# Nanobody mutations at an interface with MerD

The target was the HTH-type transcriptional regulator MerD: MNAYTISRLAEDAGVSVHVVRDYVLRGLLHPARRTDSGYGIFDEQSLMRLRFVRTAFESGIGLDELARLCRALDADDGSDVIGCVERLLRQIAARQAALAVVETQLAGLTHCADEGHAHA

The starting nanobody, numbered sequentially rather than by an antibody scheme: QVQLQESGGGLVQPGGSLRLSCAASGFTFEFWLEYWVRQAPEKGLEWVSTISDDGGFTYYADSVKGRFTVSRDNAKNTLYLQMNSLKPEDAAQYYCAKLDLKTFFRGIAYRGQGTQVTVSS

Predicted starting complex, target first:
């Protein structure tokens, strides 16, 4: 329904145009069509996809894994999609466990600082 | 037309067990994921478990891991949720949902009307 230029897509997703171009090159995004002058035109599905990929990347998930998922979806390869989803969910679980370890270590350091130096 | 029908809910005591069922019909998707989600009164939907269409991948929310088991009977096109060691916080309306992978980024899933699970003494 909505048509987006690359500039509008980038603005609405809160990323630079450079990020959108990089994602197109990596297969994370595709324009829905191109104008006569060659500019890509994106749609609402592109915006939802860009937001998903960006959120996942900013959460520490690698672009290669996300590109594999996007390519599997574009190819209608459902068994490959399920495999990608499984691997991504394992990565998310591993990240959550790692963050829990870091949280515990930082909380321990804060308690040590409180013991000797905290409060005025 | 696509339809999902949940069943198997009821009243149980804490520590009890229930087995929920979800019968599906009318689906023409080539590949899909199936979920159980739940909603307690005045709360949002909470994801419970996911299973792939071939049953080879299962995944659970931390709150139910070790107590709930999701499974499929391919011959009956039926999804199950075995719930053991039920707690008062598990009381909710339970829905099964089915997502067509072609529309993954749209987030459109089909779900039934749900089945109520009540846990009280």
């Amino acid at each position: 329904m909505n048509a987006y230029t690359i500039s509008r897509l980038a603005e609405d997703a809160g990323v630079s145009v450079h990020v959108v171009r990089d994602y197109v090159l990596r297969g994370l995004l595709h324009p829905a069509r191109r104008t006569d002058s060659g500019y890509g035109i994106f749609d609402e599905q592109s915006l939802m996809r860009l937001r998903f990929v960006r959120t996942a990347f900013e959460s520490g998930i690698g672009l290669d894994e996300l590109a594999r998922l996007c390519r599997a979806l574009d190819a209608d390869d459902g068994s490959d999609v399920i495999g990608c989803v499984e691997r991504l969910l394992r990565q998310i679980a591993a990240r959550q466990a790692a963050l829990a370890v870091v949280e515990t270590q930082l909380a321990g350091l804060t308690h040590c600082a409180d013991e000797g130096h905290a409060h005025a | 037309q696509v339809q999902l029908q949940e069943s198997g809910g009821g009243l149980v005591q804490p520590g009890g067990s229930l087995r929920l069922s979800c019968a599906a019909s009318g689906f023409t998707f080539e590949f899909w994921l199936e979920y159980w989600v739940r909603q307690a009164p005045e709360k949002g939907l909470e994801w419970v478990s996911t299973i792939s269409d071939d049953g080879g991948f299962t995944y659970y929310a931390d709150s139910v891991k070790g107590r709930f088991t999701v499974s499929r009977d391919n011959a009956k096109n039926t999804l199950y949720l075995q719930m053991n060691s039920l707690k008062p916080e598990d009381a909710a309306q339970y829905y099964c949902a089915k997502l067509d992978l072609k529309t993954f980024f749209r987030g459109i899933a089909y779900r039934g009307q749900g089945t109520q699970v009540t846990v009280s003494s």

Each effect described here rests on how a predicted interface was rated, so structures and outcomes alike were computed, not measured.

## Trial 1: Phe57Tyr

Phe57, in the binder's CDR2, lay against target Glu86 and Leu89. Changing it to tyrosine was predicted to impair binding. The variant could not be placed reliably, so the cost of the added hydroxyl went unexplained.

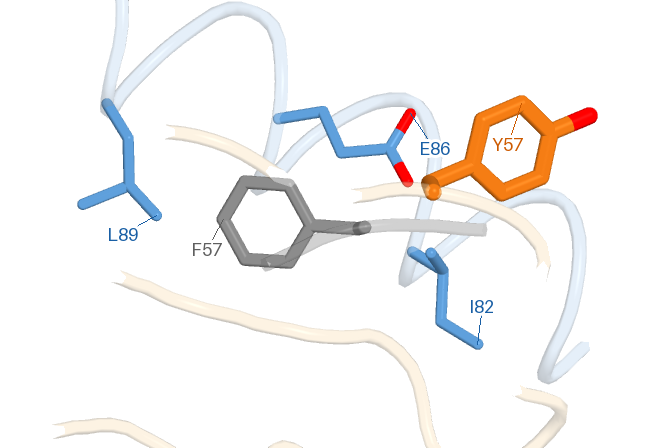
Phe57Tyr, with the old side chain in gray, the new one in orange, and target Ile82, Glu86 and Leu89 in blue. These views use one predicted model apiece and draw its polar contacts as dashes; the description keeps to bonds found in a majority of the models.

## Trial 2: Phe104Leu

In CDR3, the binder's Phe104 touched target Phe52 and Leu73. With leucine there, predicted affinity decreased. No dependable arrangement emerged, but a smaller side chain may have covered this hydrophobic surface less well.

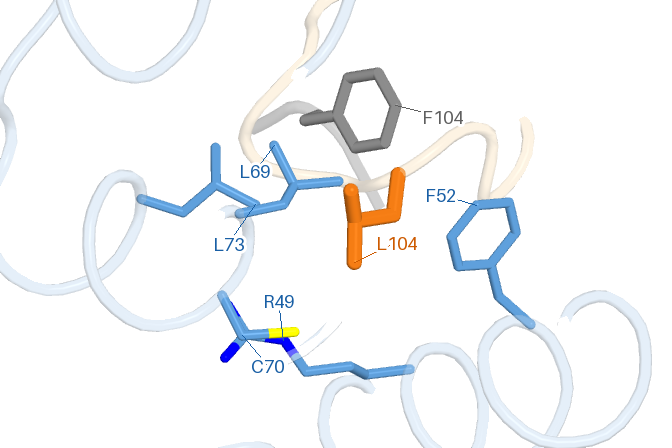
Phe104Leu beside target Arg49, Phe52, Leu69, Cys70 and Leu73.

## Trial 3: Arg106Met

Methionine replaced CDR3 Arg106, which rested against target Met48. The variant scored above the start and became the template, the design on which further mutations were made. Met106 reached target Glu44, Gln45 and Met48, while binder Leu33 gained contact with target Ile82, and binder Phe105 with Met48. A flexible, uncharged side chain probably settled more easily along this helix.

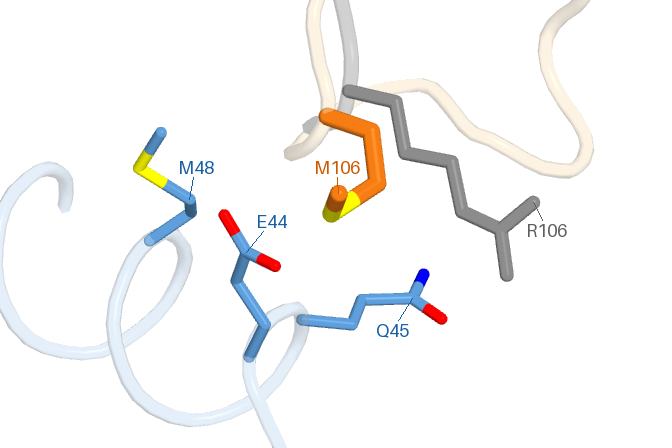
Arg106Met beside target Glu44, Gln45 and Met48.

## Trial 4: Phe105Tyr

CDR3 Phe105 sat among target Met48, Arg49, Phe52 and Leu73. The tyrosine variant was predicted to bind far more weakly than the template. Its placement was uncertain, though burying a hydroxyl among mostly nonpolar groups could have been costly.

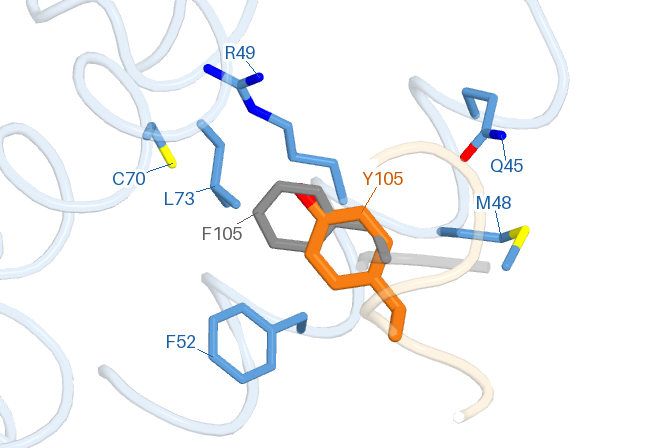
Phe105Tyr with target residues including Met48, Arg49, Phe52 and Leu73.

## Trial 5: Phe105Arg

The same binder ring, lodged by target Phe52 and Leu73, was exchanged for arginine. Predicted affinity decreased sharply. The new contacts were unresolved, but a positive charge would plausibly suit neither those hydrophobic residues nor target Arg49.

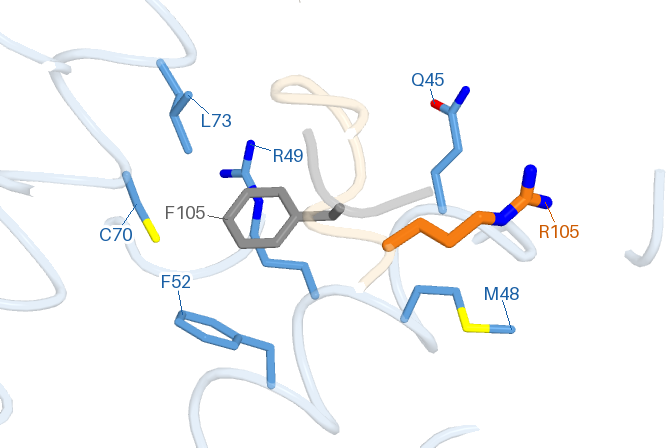
Phe105Arg near target Met48, Arg49, Phe52 and Leu73.

## Trial 6: Phe104Glu

Glutamate took the place of binder Phe104, a neighbor of target Phe52 and Leu73. This design scored far below the template and had no trustworthy binding geometry. Removing water from a carboxylate is expensive, and these nonpolar partners probably offered nothing in return.

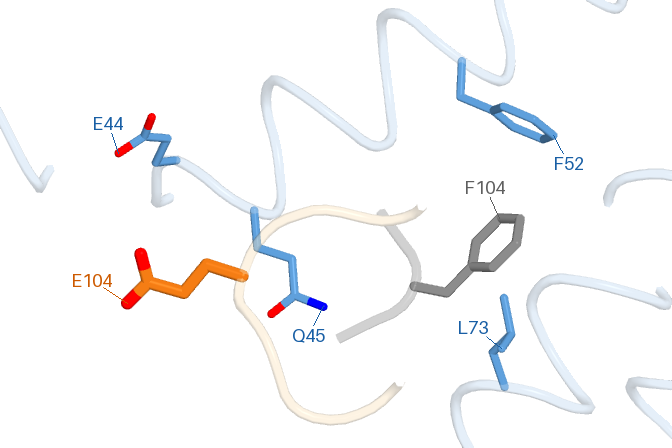
Phe104Glu laid onto the template's pose, with target Glu44, Gln45, Phe52 and Leu73.

## Trial 7: Phe31Lys

Phe31, in the binder's CDR1, only grazed target Asp76 and Gly78. Lysine here was predicted to improve binding greatly, and it joined Met106 in the template.

Lys31 itself merely brushed target Ile82, but other contacts shifted. Binder Leu33 met target Glu86, and binder Asp53 formed a backbone hydrogen bond with that glutamate, bringing their negative charges close. Binder Ser52 and Phe57 left target Ile82, and binder Phe104 left target Phe52. The lysine's own contacts did not explain the gain, which may have come from this repositioning.

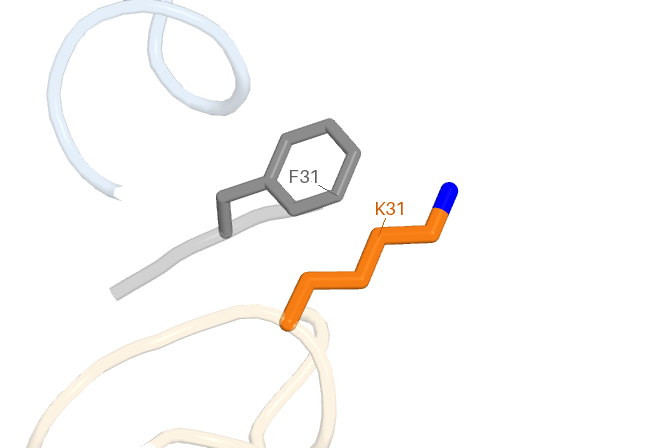
Phe31Lys, with the old binder laid onto the new pose and no target residue near enough to draw.

## Trial 8: Phe105Arg

In the Lys31 template, binder Phe105 still touched target Met48, Arg49, Phe52 and Leu73. Arginine was predicted to impair binding severely. No reliable complex emerged, and the site seemingly remained unsuited to a charge.

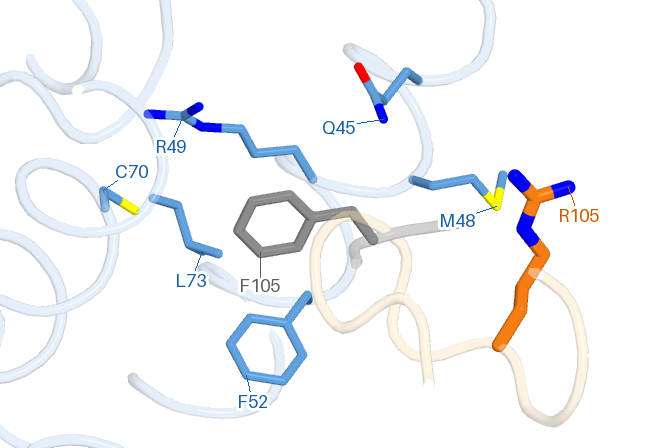
Phe105Arg laid onto the template's pose, near target Met48, Arg49, Phe52 and Leu73.

## Trial 9: Phe105Met

Methionine was substituted for binder Phe105 in that same cluster around target Phe52. The variant scored far below the template. Its contacts could not be assigned, but the result suggested that hydrophobicity alone was insufficient here.

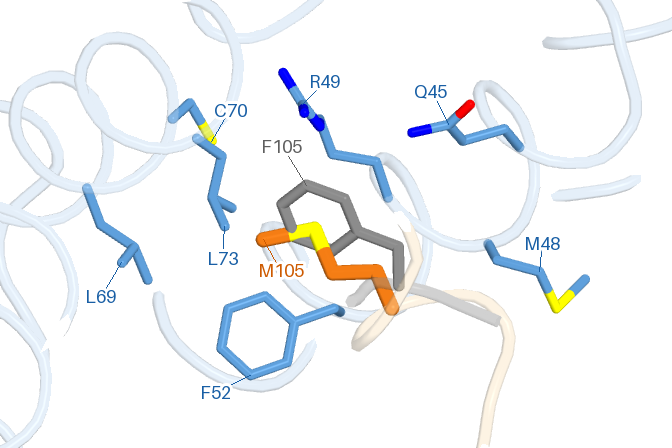
Phe105Met near target Met48, Arg49, Phe52 and Leu73.

## Trial 10: Leu33Ile

CDR1 Leu33 lay across target Ile82, Val85 and Glu86. With its isomer isoleucine, predicted affinity decreased steeply. Ile33 retained only Ile82. Binder Asp53 lost its hydrogen bond to Glu86, and binder Tyr59 and Phe104 parted from target Leu89 and Val85, respectively. Branching nearer the backbone may have disturbed how this particular template sat on the helix.

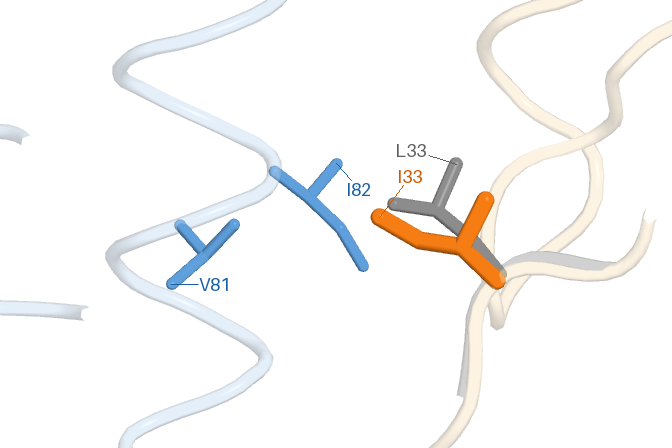
Leu33Ile, with the old binder laid onto the new pose, beside target Val81 and Ile82.

## Trial 11: Phe57Val

Binder Phe57, now resting on target Arg90, was shortened to valine. The variant was predicted to bind much more weakly, and its position on MerD was unclear. Valine probably lacked the reach and flat face that let a ring lie along an arginine.

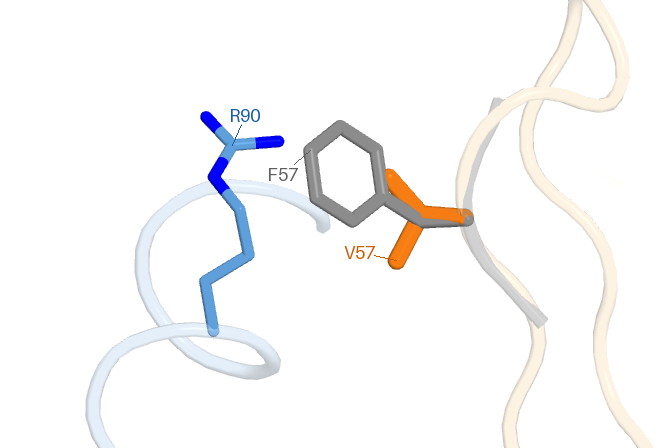
Phe57Val laid onto the template's pose, with target Arg90.

## Trial 12: Phe104Leu

In this template, binder Phe104 contacted target Leu69, Leu73 and Val85. Leucine scored far below phenylalanine. Although the model gave no firm placement, the smaller side chain may have been unable to span these residues on separate helices.

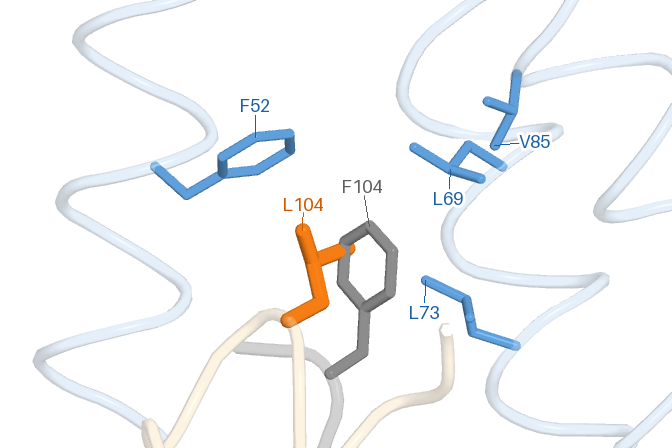
Phe104Leu beside target Phe52, Leu69, Leu73 and Val85.

## Trial 13: Asp53Ser

CDR2 Asp53 made a backbone hydrogen bond with target Glu86 while holding a like charge near it. On mutation to serine, predicted affinity increased, and the variant became the template. Ser53 kept the backbone bond and added a side-chain hydrogen bond to Glu86. Binder Tyr59 also reached target Ala93, while binder Leu33 drew away from Glu86. Trading charge repulsion for a hydrogen bond was the likely benefit.

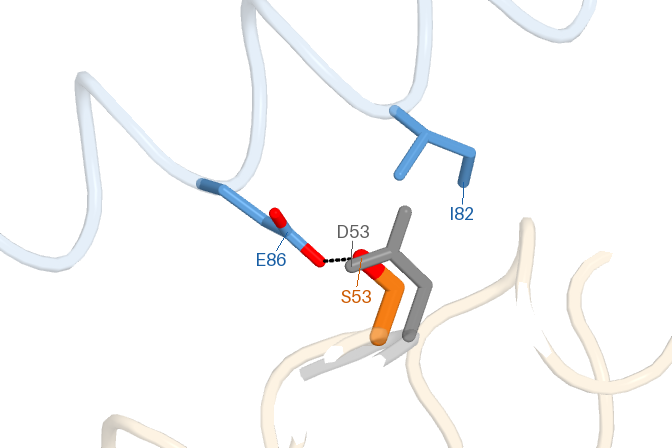
Asp53Ser beside target Ile82 and Glu86.

## Trial 14: Phe105Glu

On the Ser53 template, glutamate replaced binder Phe105 amid target Met48, Arg49, Phe52 and Leu73. The mutation was predicted to impair binding heavily, and the complex was poorly defined. Any attraction to Arg49 apparently could not repay the loss of the ring.

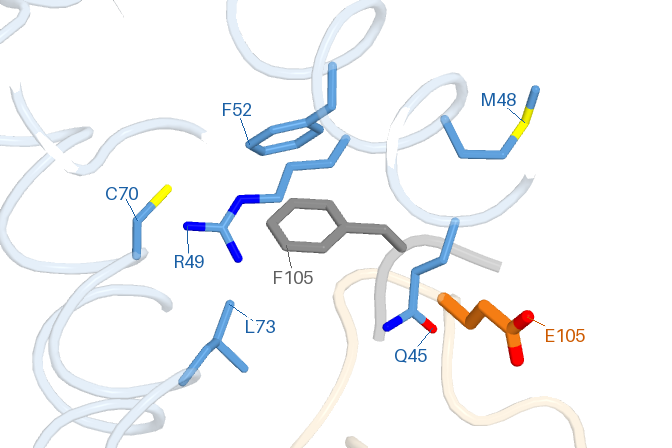
Phe105Glu laid onto the template's pose, near target Met48, Arg49, Phe52 and Leu73.

## Trial 15: Ser52Asn

CDR2 Ser52, which touched target Glu86, was changed to asparagine. Predicted affinity was essentially unchanged, and the template kept serine. Asn52 made the same contact, suggesting room for either small polar side chain.

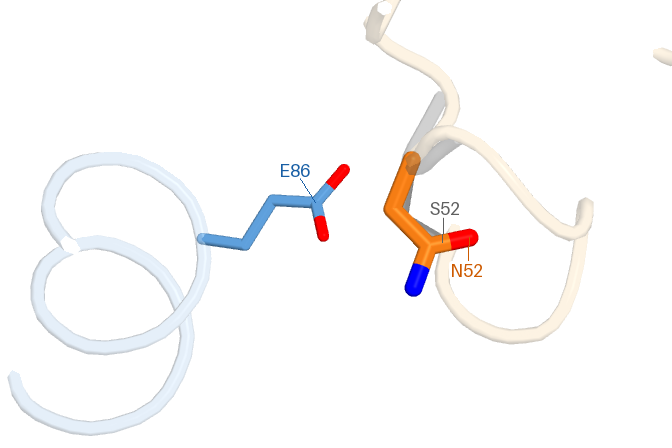
Ser52Asn beside target Glu86.

## Trial 16: Phe104Leu

With Ser53 present, binder Phe104 still bridged target Leu69, Leu73 and Val85. The leucine variant was predicted to bind more weakly. Leu104 held only Leu73, and binder Leu101 lost its own contact with that residue. This supported the inference that the ring supplied necessary reach.

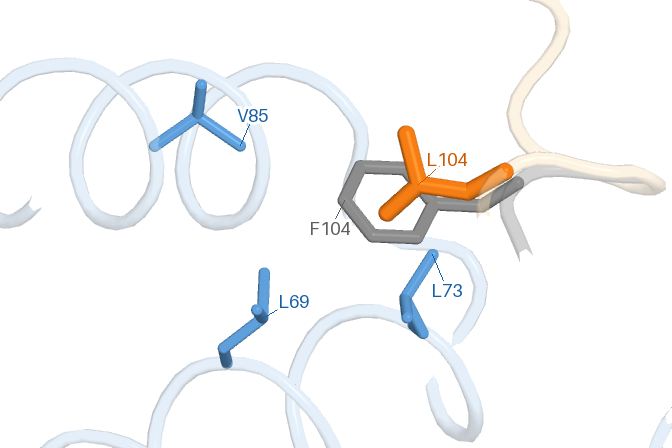
Phe104Leu beside target Leu69, Leu73 and Val85.

## Trial 17: Phe105Met

Binder Phe105, against target Met48, Arg49, Phe52 and Leu73, became methionine in the Ser53 template. Predicted affinity decreased greatly. Met105 kept all those partners except Met48, and binder Leu101 exchanged target Leu73 for Gly78. A flexible chain probably filled the site less completely than a broad, rigid ring.

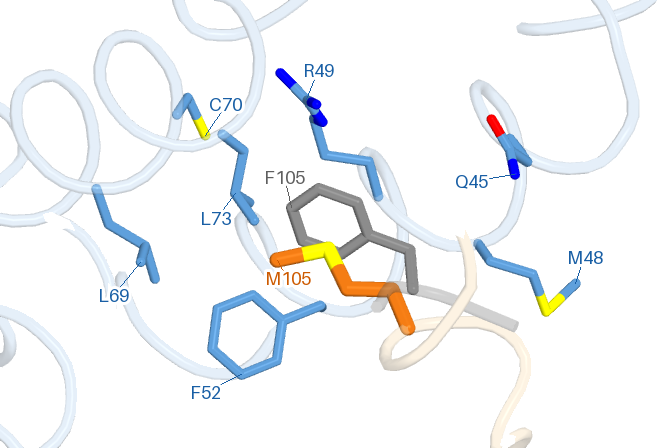
Phe105Met with target residues including Met48, Arg49, Phe52 and Leu73.

## Trial 18: Leu33Ile

Binder Leu33, now touching target Ile82 and Val85, was swapped for isoleucine. The variant scored about level with the template, which retained leucine. Ile33 lightly brushed target Ile82, Val85, Glu86 and Leu89, and binder Tyr59 lost target Ala93. The same mutation had been costly in trial 10, so Ser53 may have anchored this region well enough to tolerate a different shape.

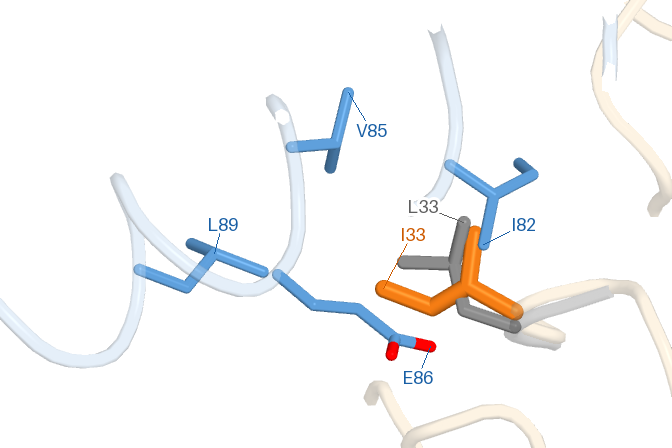
Leu33Ile beside target Ile82, Val85, Glu86 and Leu89.

## The final design and what MerD favored

The best design combined Phe31Lys, Asp53Ser and Arg106Met, and was predicted to bind far more tightly than the start, with a confidently modelled interface.

Its sequence was: QVQLQESGGGLVQPGGSLRLSCAASGFTFEKWLEYWVRQAPEKGLEWVSTISSDGGFTYYADSVKGRFTVSRDNAKNTLYLQMNSLKPEDAAQYYCAKLDLKTFFMGIAYRGQGTQVTVSS

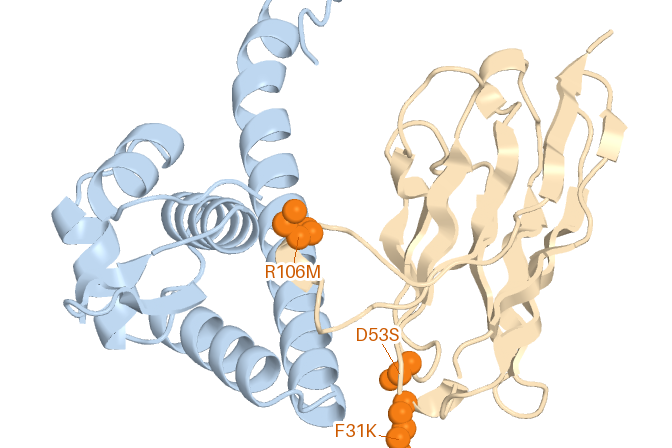
The final complex, with the target in pale blue, the binder in pale orange and side chains that differ from the start as orange spheres.

The predictions favored a hydrophobic CDR3 built around phenylalanines. Binder Phe104 covered target Leu69, Leu73 and Val85, while Phe105 met target Met48, Arg49, Phe52 and Leu73. Beside them, uncharged methionine was preferred to arginine at binder position 106. Binder Leu101 lay against target Leu73, Asp76 and Val81, and binder Lys102 formed a salt bridge with Asp76, though neither was varied.

Along the target helix from Gly78 to Ala93, binder Trp32, Leu33, Phe57 and Tyr59 supplied the packing. Here the predictions favored a neutral hydrogen-bond donor at binder position 53, facing target Glu86, and lysine over phenylalanine at the peripheral position 31. Binder position 52 accepted serine or asparagine, whereas position 33 tolerated isoleucine only once Ser53 was present.

On the binder, the predictions argued against an acid at 53, tyrosine or valine at 57, charged or smaller side chains at 104 and 105, and even an added hydroxyl on the ring at 105.